# Designing a minibinder for a Bacillus DUF6575 protein

The target is a DUF6575 domain-containing protein from Bacillus, or possibly one domain of it. The site of interest spans strands, loops and a little helix, and is rich in aromatic and acidic residues.

Target sequence: MISIPIEEYLHTVTIHIFDFYDFPLFFITKSKEDKYYLHYFVEDVNKETDKWLFAEISNDERLQLVERKISTLTLLKNLLRNQRLYYLFANHVKEKLNLEQINQDSLNPDDFPENEYFVEYDYISNKKLG

The starting binder has 88 residues: QRMSPEELEEAVLSALRSGDPQGLEEAIRFMRRFRDAFDDDLFELYRQIRAIAFKVSSGRKFKLDDETADDIYRRFRAFYDKYRRDLA

Predicted structure:
Amino acid sequence: MISIPIEEYLHTVTIHIFDFYDFPLFFITKSKEDKYYLHYFVEDVNKETDKWLFAEISNDERLQLVERKISTLTLLKNLLRNQRLYYLFANHVKEKLNLEQINQDSLNPDDFPENEYFVEYDYISNKKLG
Amino acid sequence: QRMSPEELEEAVLSALRSGDPQGLEEAIRFMRRFRDAFDDDLFELYRQIRAIAFKVSSGRKFKLDDETADDIYRRFRAFYDKYRRDLA
């Protein structure tokens, strides 16, 4: 069973967008319950489905990322080590969702950044970070 | 300043072979102007180019063999030829 209620996810609001090519590609959403969800684009699987790295993160983790105290790579590795990282397979409007938990054996390492990668800009606040 | 049609085509091919984000960004910008008219094949092409551009910009490993690069370029050129009247 998924660790994230689908109904709660569907009512989230996007609060940070770090990378954008016509659509958000690296972003964080927030639920009514003050839970934060990290989305990091991996690839288009087909015409209807995108593949994402996905996790519920803490407010402290969110702030560390936004304040550039932690790189994207380090955050993703921490999530993986703690069994908190998923592949999310979703259509473009995020109405059809499938989650697969990632462990060391199921991870495709090409889905992670090769370098640290500190976020540089937030399109929601329209501010350079740092 | 915007690229000429010939400059855009060469920038896209160069970007697909070398991972140069400038050409990929311009291709996305050009295709986006027509996305409401895309059929399924053009949506797929747009998403492929966007995925490549994101991998390059995010420091992810990027490998594109020559055959795949030529296929994407050929499909991009067919799209461009179809819609280039709207550039003028």

All structures and outcomes here are computed, so every verdict on binding reflects a predicted interface rather than a measurement. Each trial changes the binder and is compared with the running best, initially the starting design.

## Trial 1

Q: The starting design has no reliable pose on the target, so its contacts are unknown. What does Q48E, adding a negative charge to helix 3, do?

A: It is predicted to be neutral and is not kept. Binder E48 makes no steady contact with the target, which may explain why.

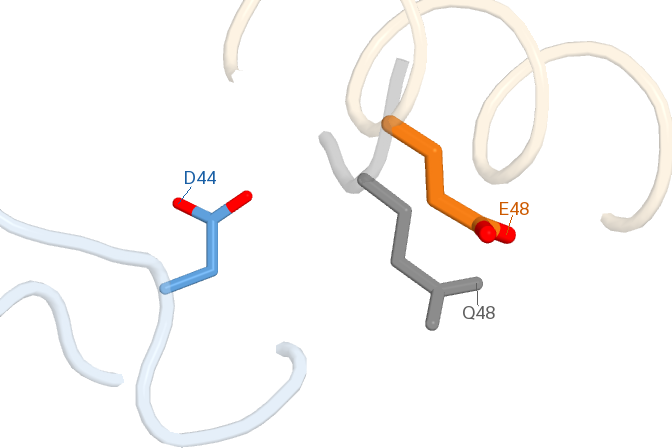
Q48E with target D44, showing the old side chain in gray, the new in orange and the target in blue. Each close-up shows one of several predicted models, with close polar atoms joined by dashes; some don't hold up in repeat predictions, and the text doesn't count them.

## Trial 2

Q: What if E44L/R60I replaces charges in helix 3 and the following loop with hydrophobic side chains?

A: The predicted effect is negative. The binder's placement stays uncertain, and neither change can be singled out.

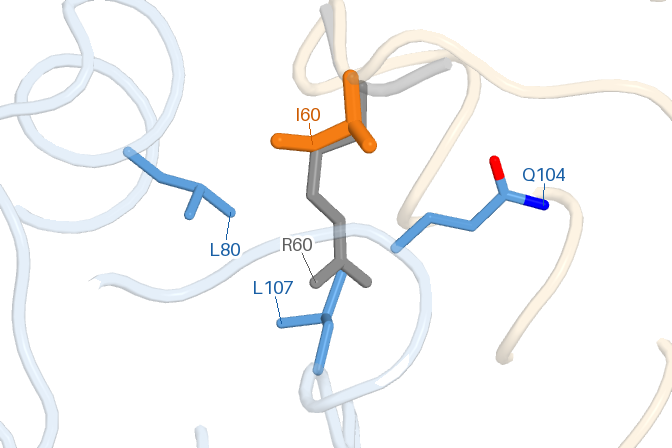
R60I with target L80, Q104 and L107, the old binder laid onto the new pose.

## Trial 3

Q: F54A cuts an aromatic side chain in helix 3 down to a methyl group. What follows?

A: This is predicted to be deleterious. Lost hydrophobic surface may be responsible, though there is no dependable pose to check.

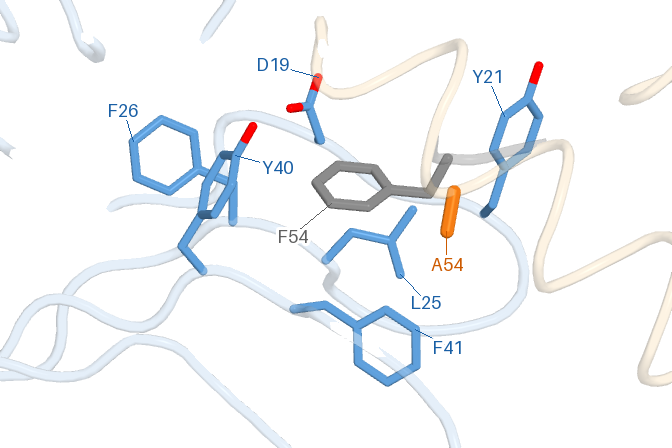
F54A with target D19, Y21, L25, F26, Y40 and F41.

## Trial 4

Q: How does D40A, removing an acid from helix 3, fare?

A: The predicted effect is neutral, and the pose remains unresolved. The starting design is still the running best.

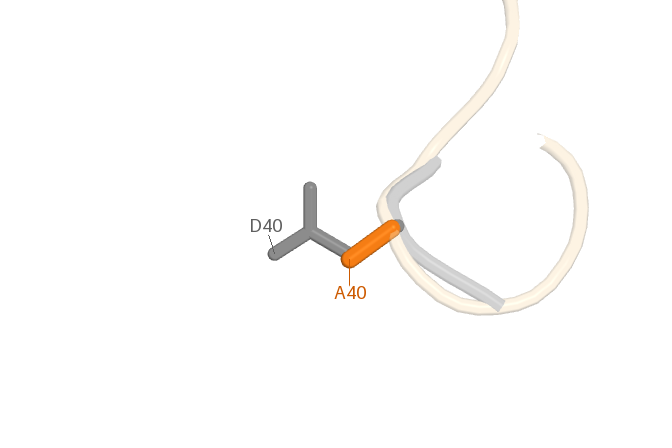
D40A, with the old binder overlaid on the new pose and no target residue near enough to draw.

## Trial 5

Q: S58I/K61Y puts a branched hydrophobe in helix 3 and an aromatic ring in the next loop. What happens?

A: The pair is predicted to be deleterious. Without a trustworthy pose, contacts cannot say why.

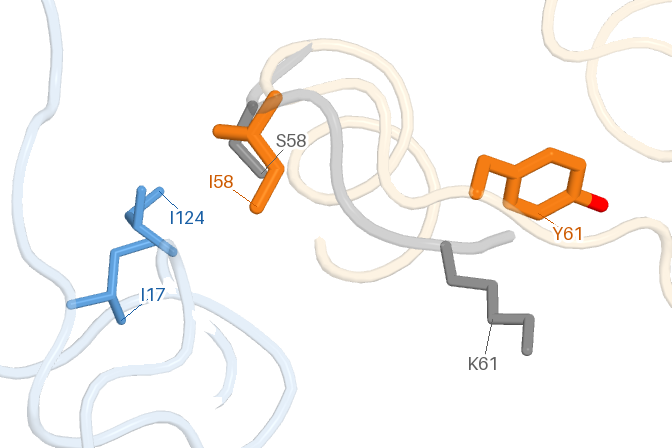
S58I/K61Y with target I17 and I124, the old binder laid onto the new pose.

## Trial 6

Q: What about F54M, trading the helix 3 ring for a flexible hydrophobic chain?

A: The predicted effect is negative, and docking stays uncertain. Since alanine and methionine both trail phenylalanine, the ring's size or flat shape probably matters.

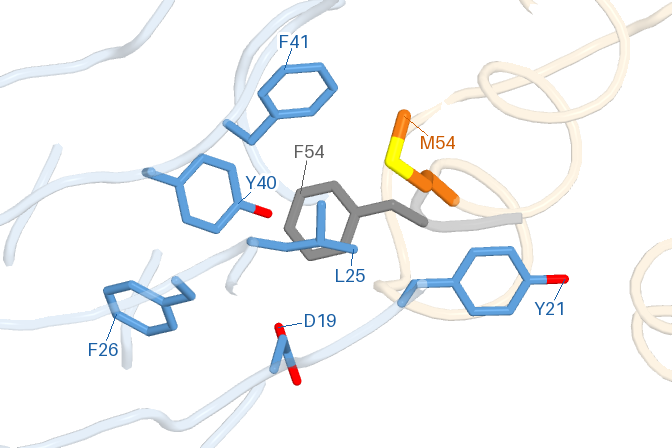
F54M with target D19, Y21, L25, F26, Y40 and F41.

## Trial 7

Q: D40R/R50E reverses two charges in helix 3. Which way does the prediction go?

A: The swap is predicted to be deleterious. No settled interface emerges to explain it or to separate the changes.

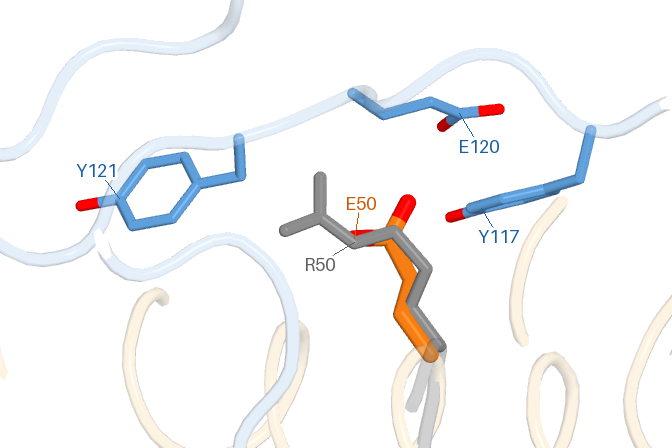
R50E with target Y117, E120 and Y121, the old binder overlaid on the new pose.

## Trial 8

Q: What does R47S do, replacing a long, positive side chain in helix 3 with a small polar one?

A: Its predicted effect is negative. A positive charge may be useful against this acidic site, but the pose is too uncertain to tell.

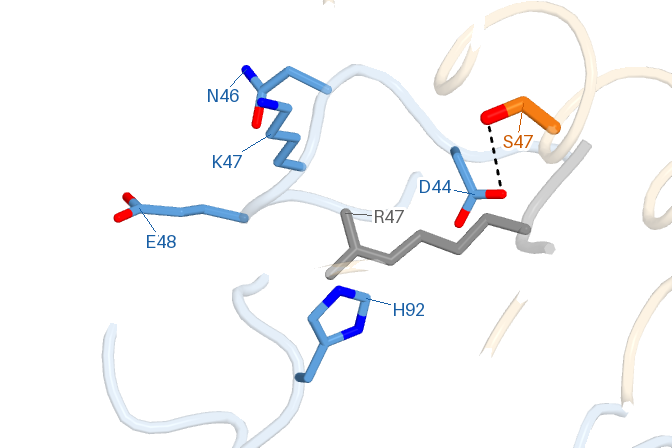
R47S with target D44, N46, K47, E48 and H92.

## Trial 9

Q: R50I exchanges another helix 3 arginine, whose contacts are also unknown, for isoleucine. What happens?

A: It is predicted to be strongly beneficial and gives a new running best. The binder now has a well-defined pose, with I50 against target Y21 and F23. These aromatic loop residues probably suit a compact hydrophobe better than a charge, whether the original arginine or the glutamate of trial 7.

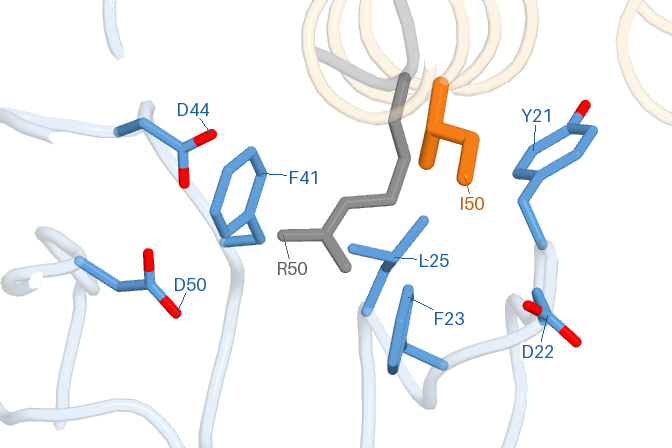
R50I with nearby target residues, including Y21, F23, L25 and F41.

## Trial 10

Q: In this pose, binder S58 in helix 3 hydrogen-bonds to target Y40. What does S58H do?

A: The predicted effect is positive, and S58H joins R50I in the running best. H58 hydrogen-bonds to target D19, Y40 and Y117, rests against them and P113, and forms a backbone-to-backbone hydrogen bond with target E114. Binder R60 gains a hydrogen bond to the backbone of target D110, while binder K61's backbone loses one to target E114. Histidine probably fits because its compact ring can donate and accept hydrogen bonds while reaching farther than serine.

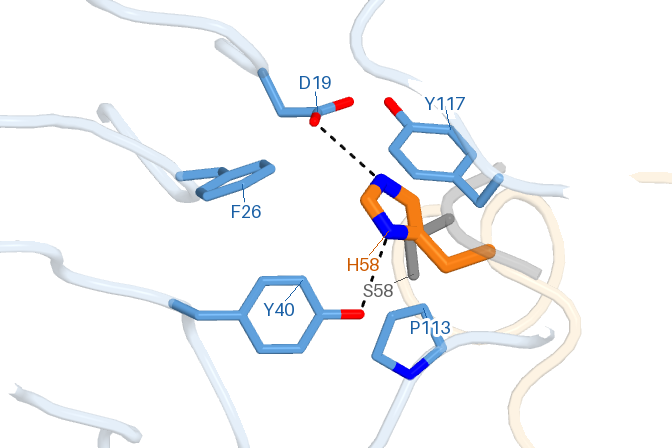
S58H with target D19, F26, Y40, P113 and Y117.

## Trial 11

Q: In helix 3, binder Y46 touches and hydrogen-bonds to target D22, and binder A53 lies against target Y21. How does Y46F/A53E fare?

A: It is predicted to be neutral and is set aside. F46 still touches target D22 but lacks the bonding hydroxyl, while E53 keeps contact with target Y21 and adds a hydrogen bond. Binder E25 loses its hydrogen bond to that tyrosine, and binder R32 its salt bridge with target D22. The new bond may offset the losses, or these polar links may count for little.

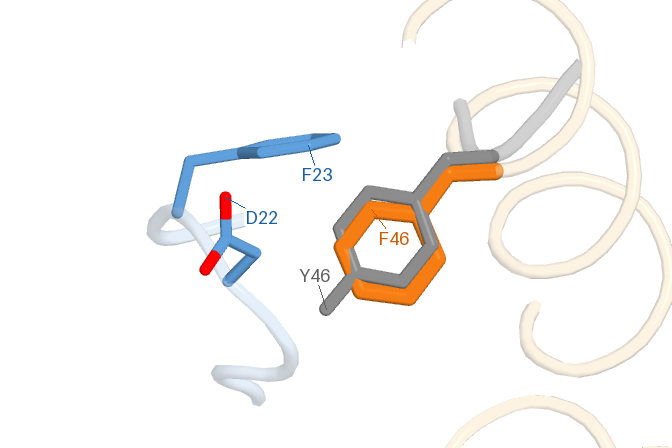
Y46F with target D22 and F23.

## Trial 12

Q: Binder R35 in helix 2 forms a salt bridge with target D22. What follows from R35K?

A: The predicted effect is neutral, so arginine stays. Lysine makes the same bridge, suggesting that either positive side chain serves here.

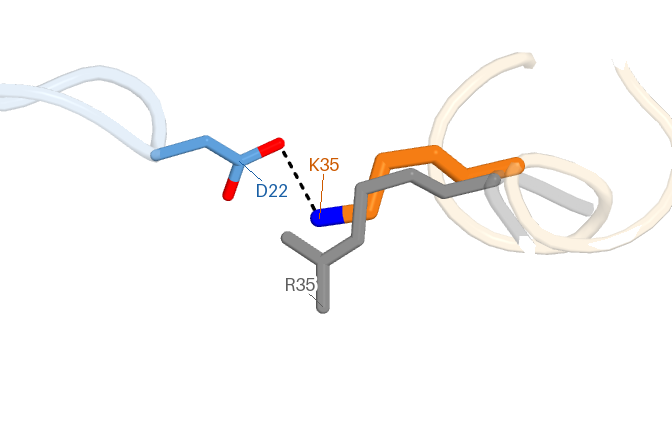
R35K with target D22.

## Trial 13

Q: Binder M3, in a loop, has no steady target contact, while A51 in helix 3 touches target F41. What does M3I/A51I do?

A: The pair is predicted to be beneficial, and both changes enter the running best. I3 has no steady partner either, and I51 lies against target F41. Fuller hydrophobic packing on that ring is a plausible reason, but neither change is tested alone. The gain comes despite binder R47, F54 and R60 losing contact with target F23, F26 and P113, respectively.

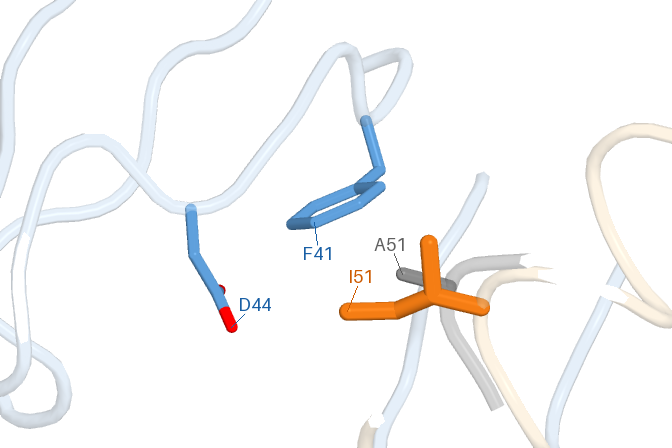
A51I with target F41 and D44.

## Trial 14

Q: Binder I28 in helix 2 leans on target Y21, and binder Y46 touches and hydrogen-bonds to target D22. What about I28R/Y46H?

A: The predicted effect is strongly negative. R28 still meets target Y21, but H46 only grazes target D22. Binder E25 loses its hydrogen bond to target Y21, and binder A53 and F43 lose their packing with target Y21 and F23, respectively. A new charge and a shorter ring may together unsettle the fit around this target loop.

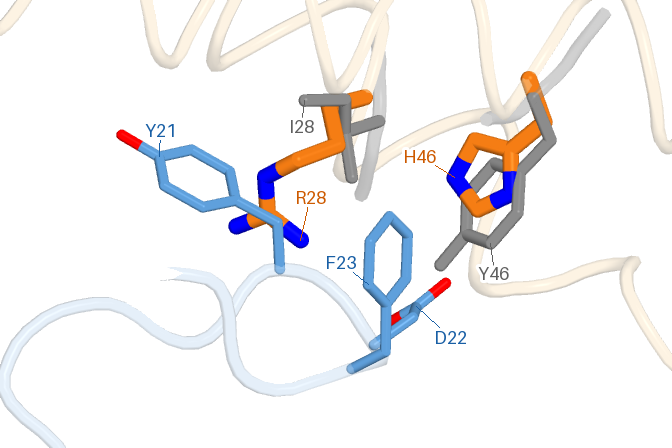
I28R/Y46H with target Y21, D22 and F23.

## Trial 15

Q: Binder D40 has no lasting target contact, whereas H58 hydrogen-bonds to target D19, Y40 and Y117. How does D40A/H58Y fare?

A: It is predicted to be deleterious. A40 remains without a partner. Y58 spreads onto target F26 and T72 and adds a backbone bond with target N115, but its side chain hydrogen-bonds only to target D19. Among other shifts, binder R60 loses its bond to target D110. Extra bulk probably cannot replace histidine's polar fit. D40A's neutral result in trial 4 supports that reading, although it comes from a different background.

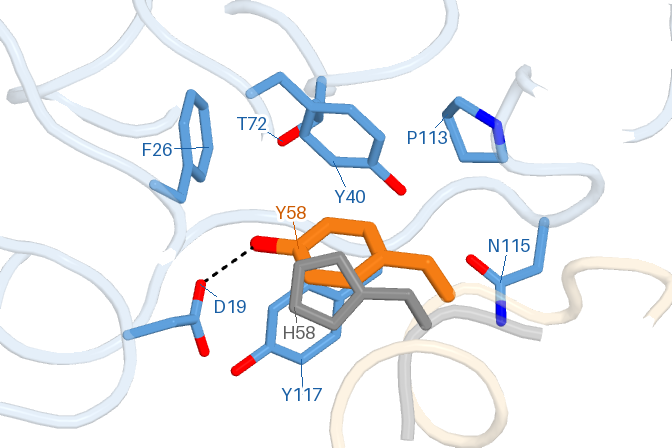
H58Y with target D19, F26, Y40, T72, P113, N115 and Y117.

## Trial 16

Q: Binder E25 in helix 2 touches and hydrogen-bonds to target Y21. What does E25M do?

A: The change is predicted to be neutral and is not kept. M25 gives up the hydrogen bond but lies against target F20 as well as Y21, perhaps an even trade. Elsewhere, packing is both gained and lost.

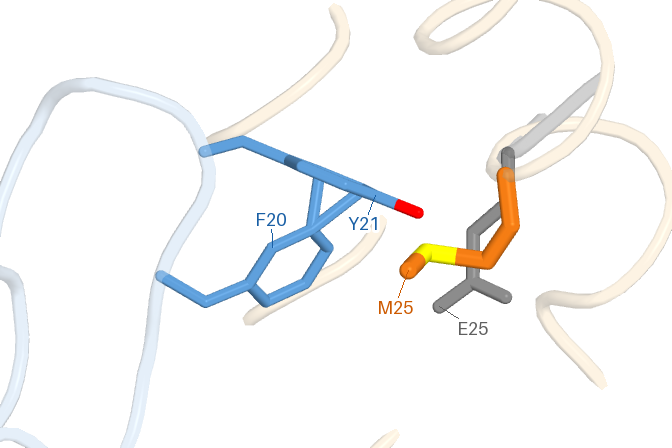
E25M with target F20 and Y21.

## Trial 17

Q: Binder I28 contacts target Y21, and binder H58 bonds to target D19, Y40 and Y117. What happens with I28Y/H58V?

A: The predicted effect is negative. Y28 keeps the contact with target Y21 and hydrogen-bonds to the backbone of target D22, but V58 merely brushes histidine's former neighbours. Binder R60 also loses its bond to target D110 and its contact with target F112. Valine's short, nonpolar side chain is the likelier cause, though the changes are not separated.

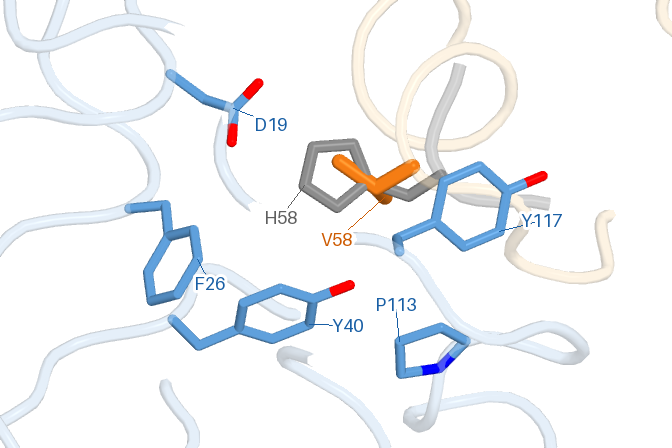
H58V with target D19, F26, Y40, P113 and Y117.

## Trial 18

Q: Binder R35 pairs with target D22, while binder K82 in helix 4 has no steady target contact. What does R35K/K82E do?

A: Together they are predicted to be deleterious. K35 keeps the salt bridge, E82 finds no partner, and binder F43 loses contact with target F23. R35K alone is neutral on an earlier running best, so K82E may be responsible, perhaps by adding negative charge against an acidic target. The changed residues' own contacts do not explain the result.

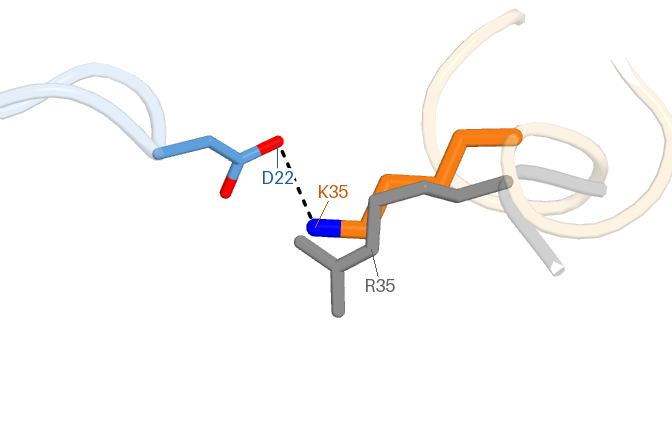
R35K with target D22.

## Trial 19

Q: Binder Q1, in the N-terminal loop, has no stable contact with the target. What follows from Q1N?

A: The predicted effect is neutral, and the running best stands. N1 likewise has no partner, so shortening the amide side chain probably matters little.

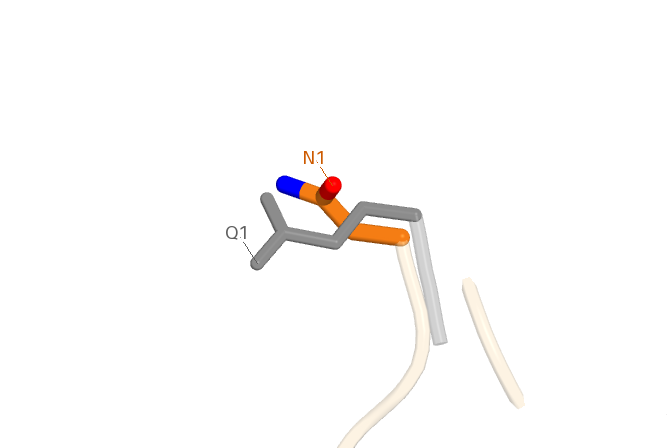
Q1N, with no target residue near enough to draw.

## What this target wants from a binder

The overall best carries M3I/R50I/A51I/S58H. It has a confidently modelled interface and is predicted to bind far better than the starting design.

Its sequence: QRISPEELEEAVLSALRSGDPQGLEEAIRFMRRFRDAFDDDLFELYRQIIIIAFKVSHGRKFKLDDETADDIYRRFRAFYDKYRRDLA

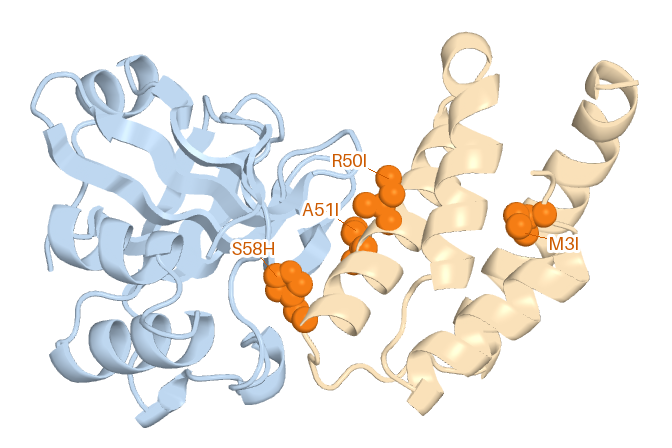
The final complex, with the target pale blue, the binder pale orange and the side chains of M3I/R50I/A51I/S58H as orange spheres.

The predictions favor a hydrophobic face on binder helix 3. Isoleucine at position 50, against target Y21 and F23, has the clearest support. Beside it, binder I51 meets target F41, and binder F54 meets target D19, L25, Y40 and F41. On the starting design, position 54 prefers its ring to alanine or methionine.

They also favor histidine at binder position 58, hydrogen-bonded to target D19, Y40 and Y117. Designs with isoleucine, tyrosine or valine there all fare worse, though each carries a second change. Binder R60 extends this polar region by bonding to the backbone of target F41, V42 and D110.

Around these positions, positive side chains suit the target's acids in the model: binder R32 and R35 pair with target D22, and binder R47 with target D44 and D50. Lysine at binder position 35 and methionine at 25 are each tolerated alone.

The predictions argue against a charge at binder position 50, removing binder R47, F54 or H58, and combining I28R with Y46H. They favor hydrophobic side chains against the target's rings, with well-placed hydrogen bonds and positive charges alongside.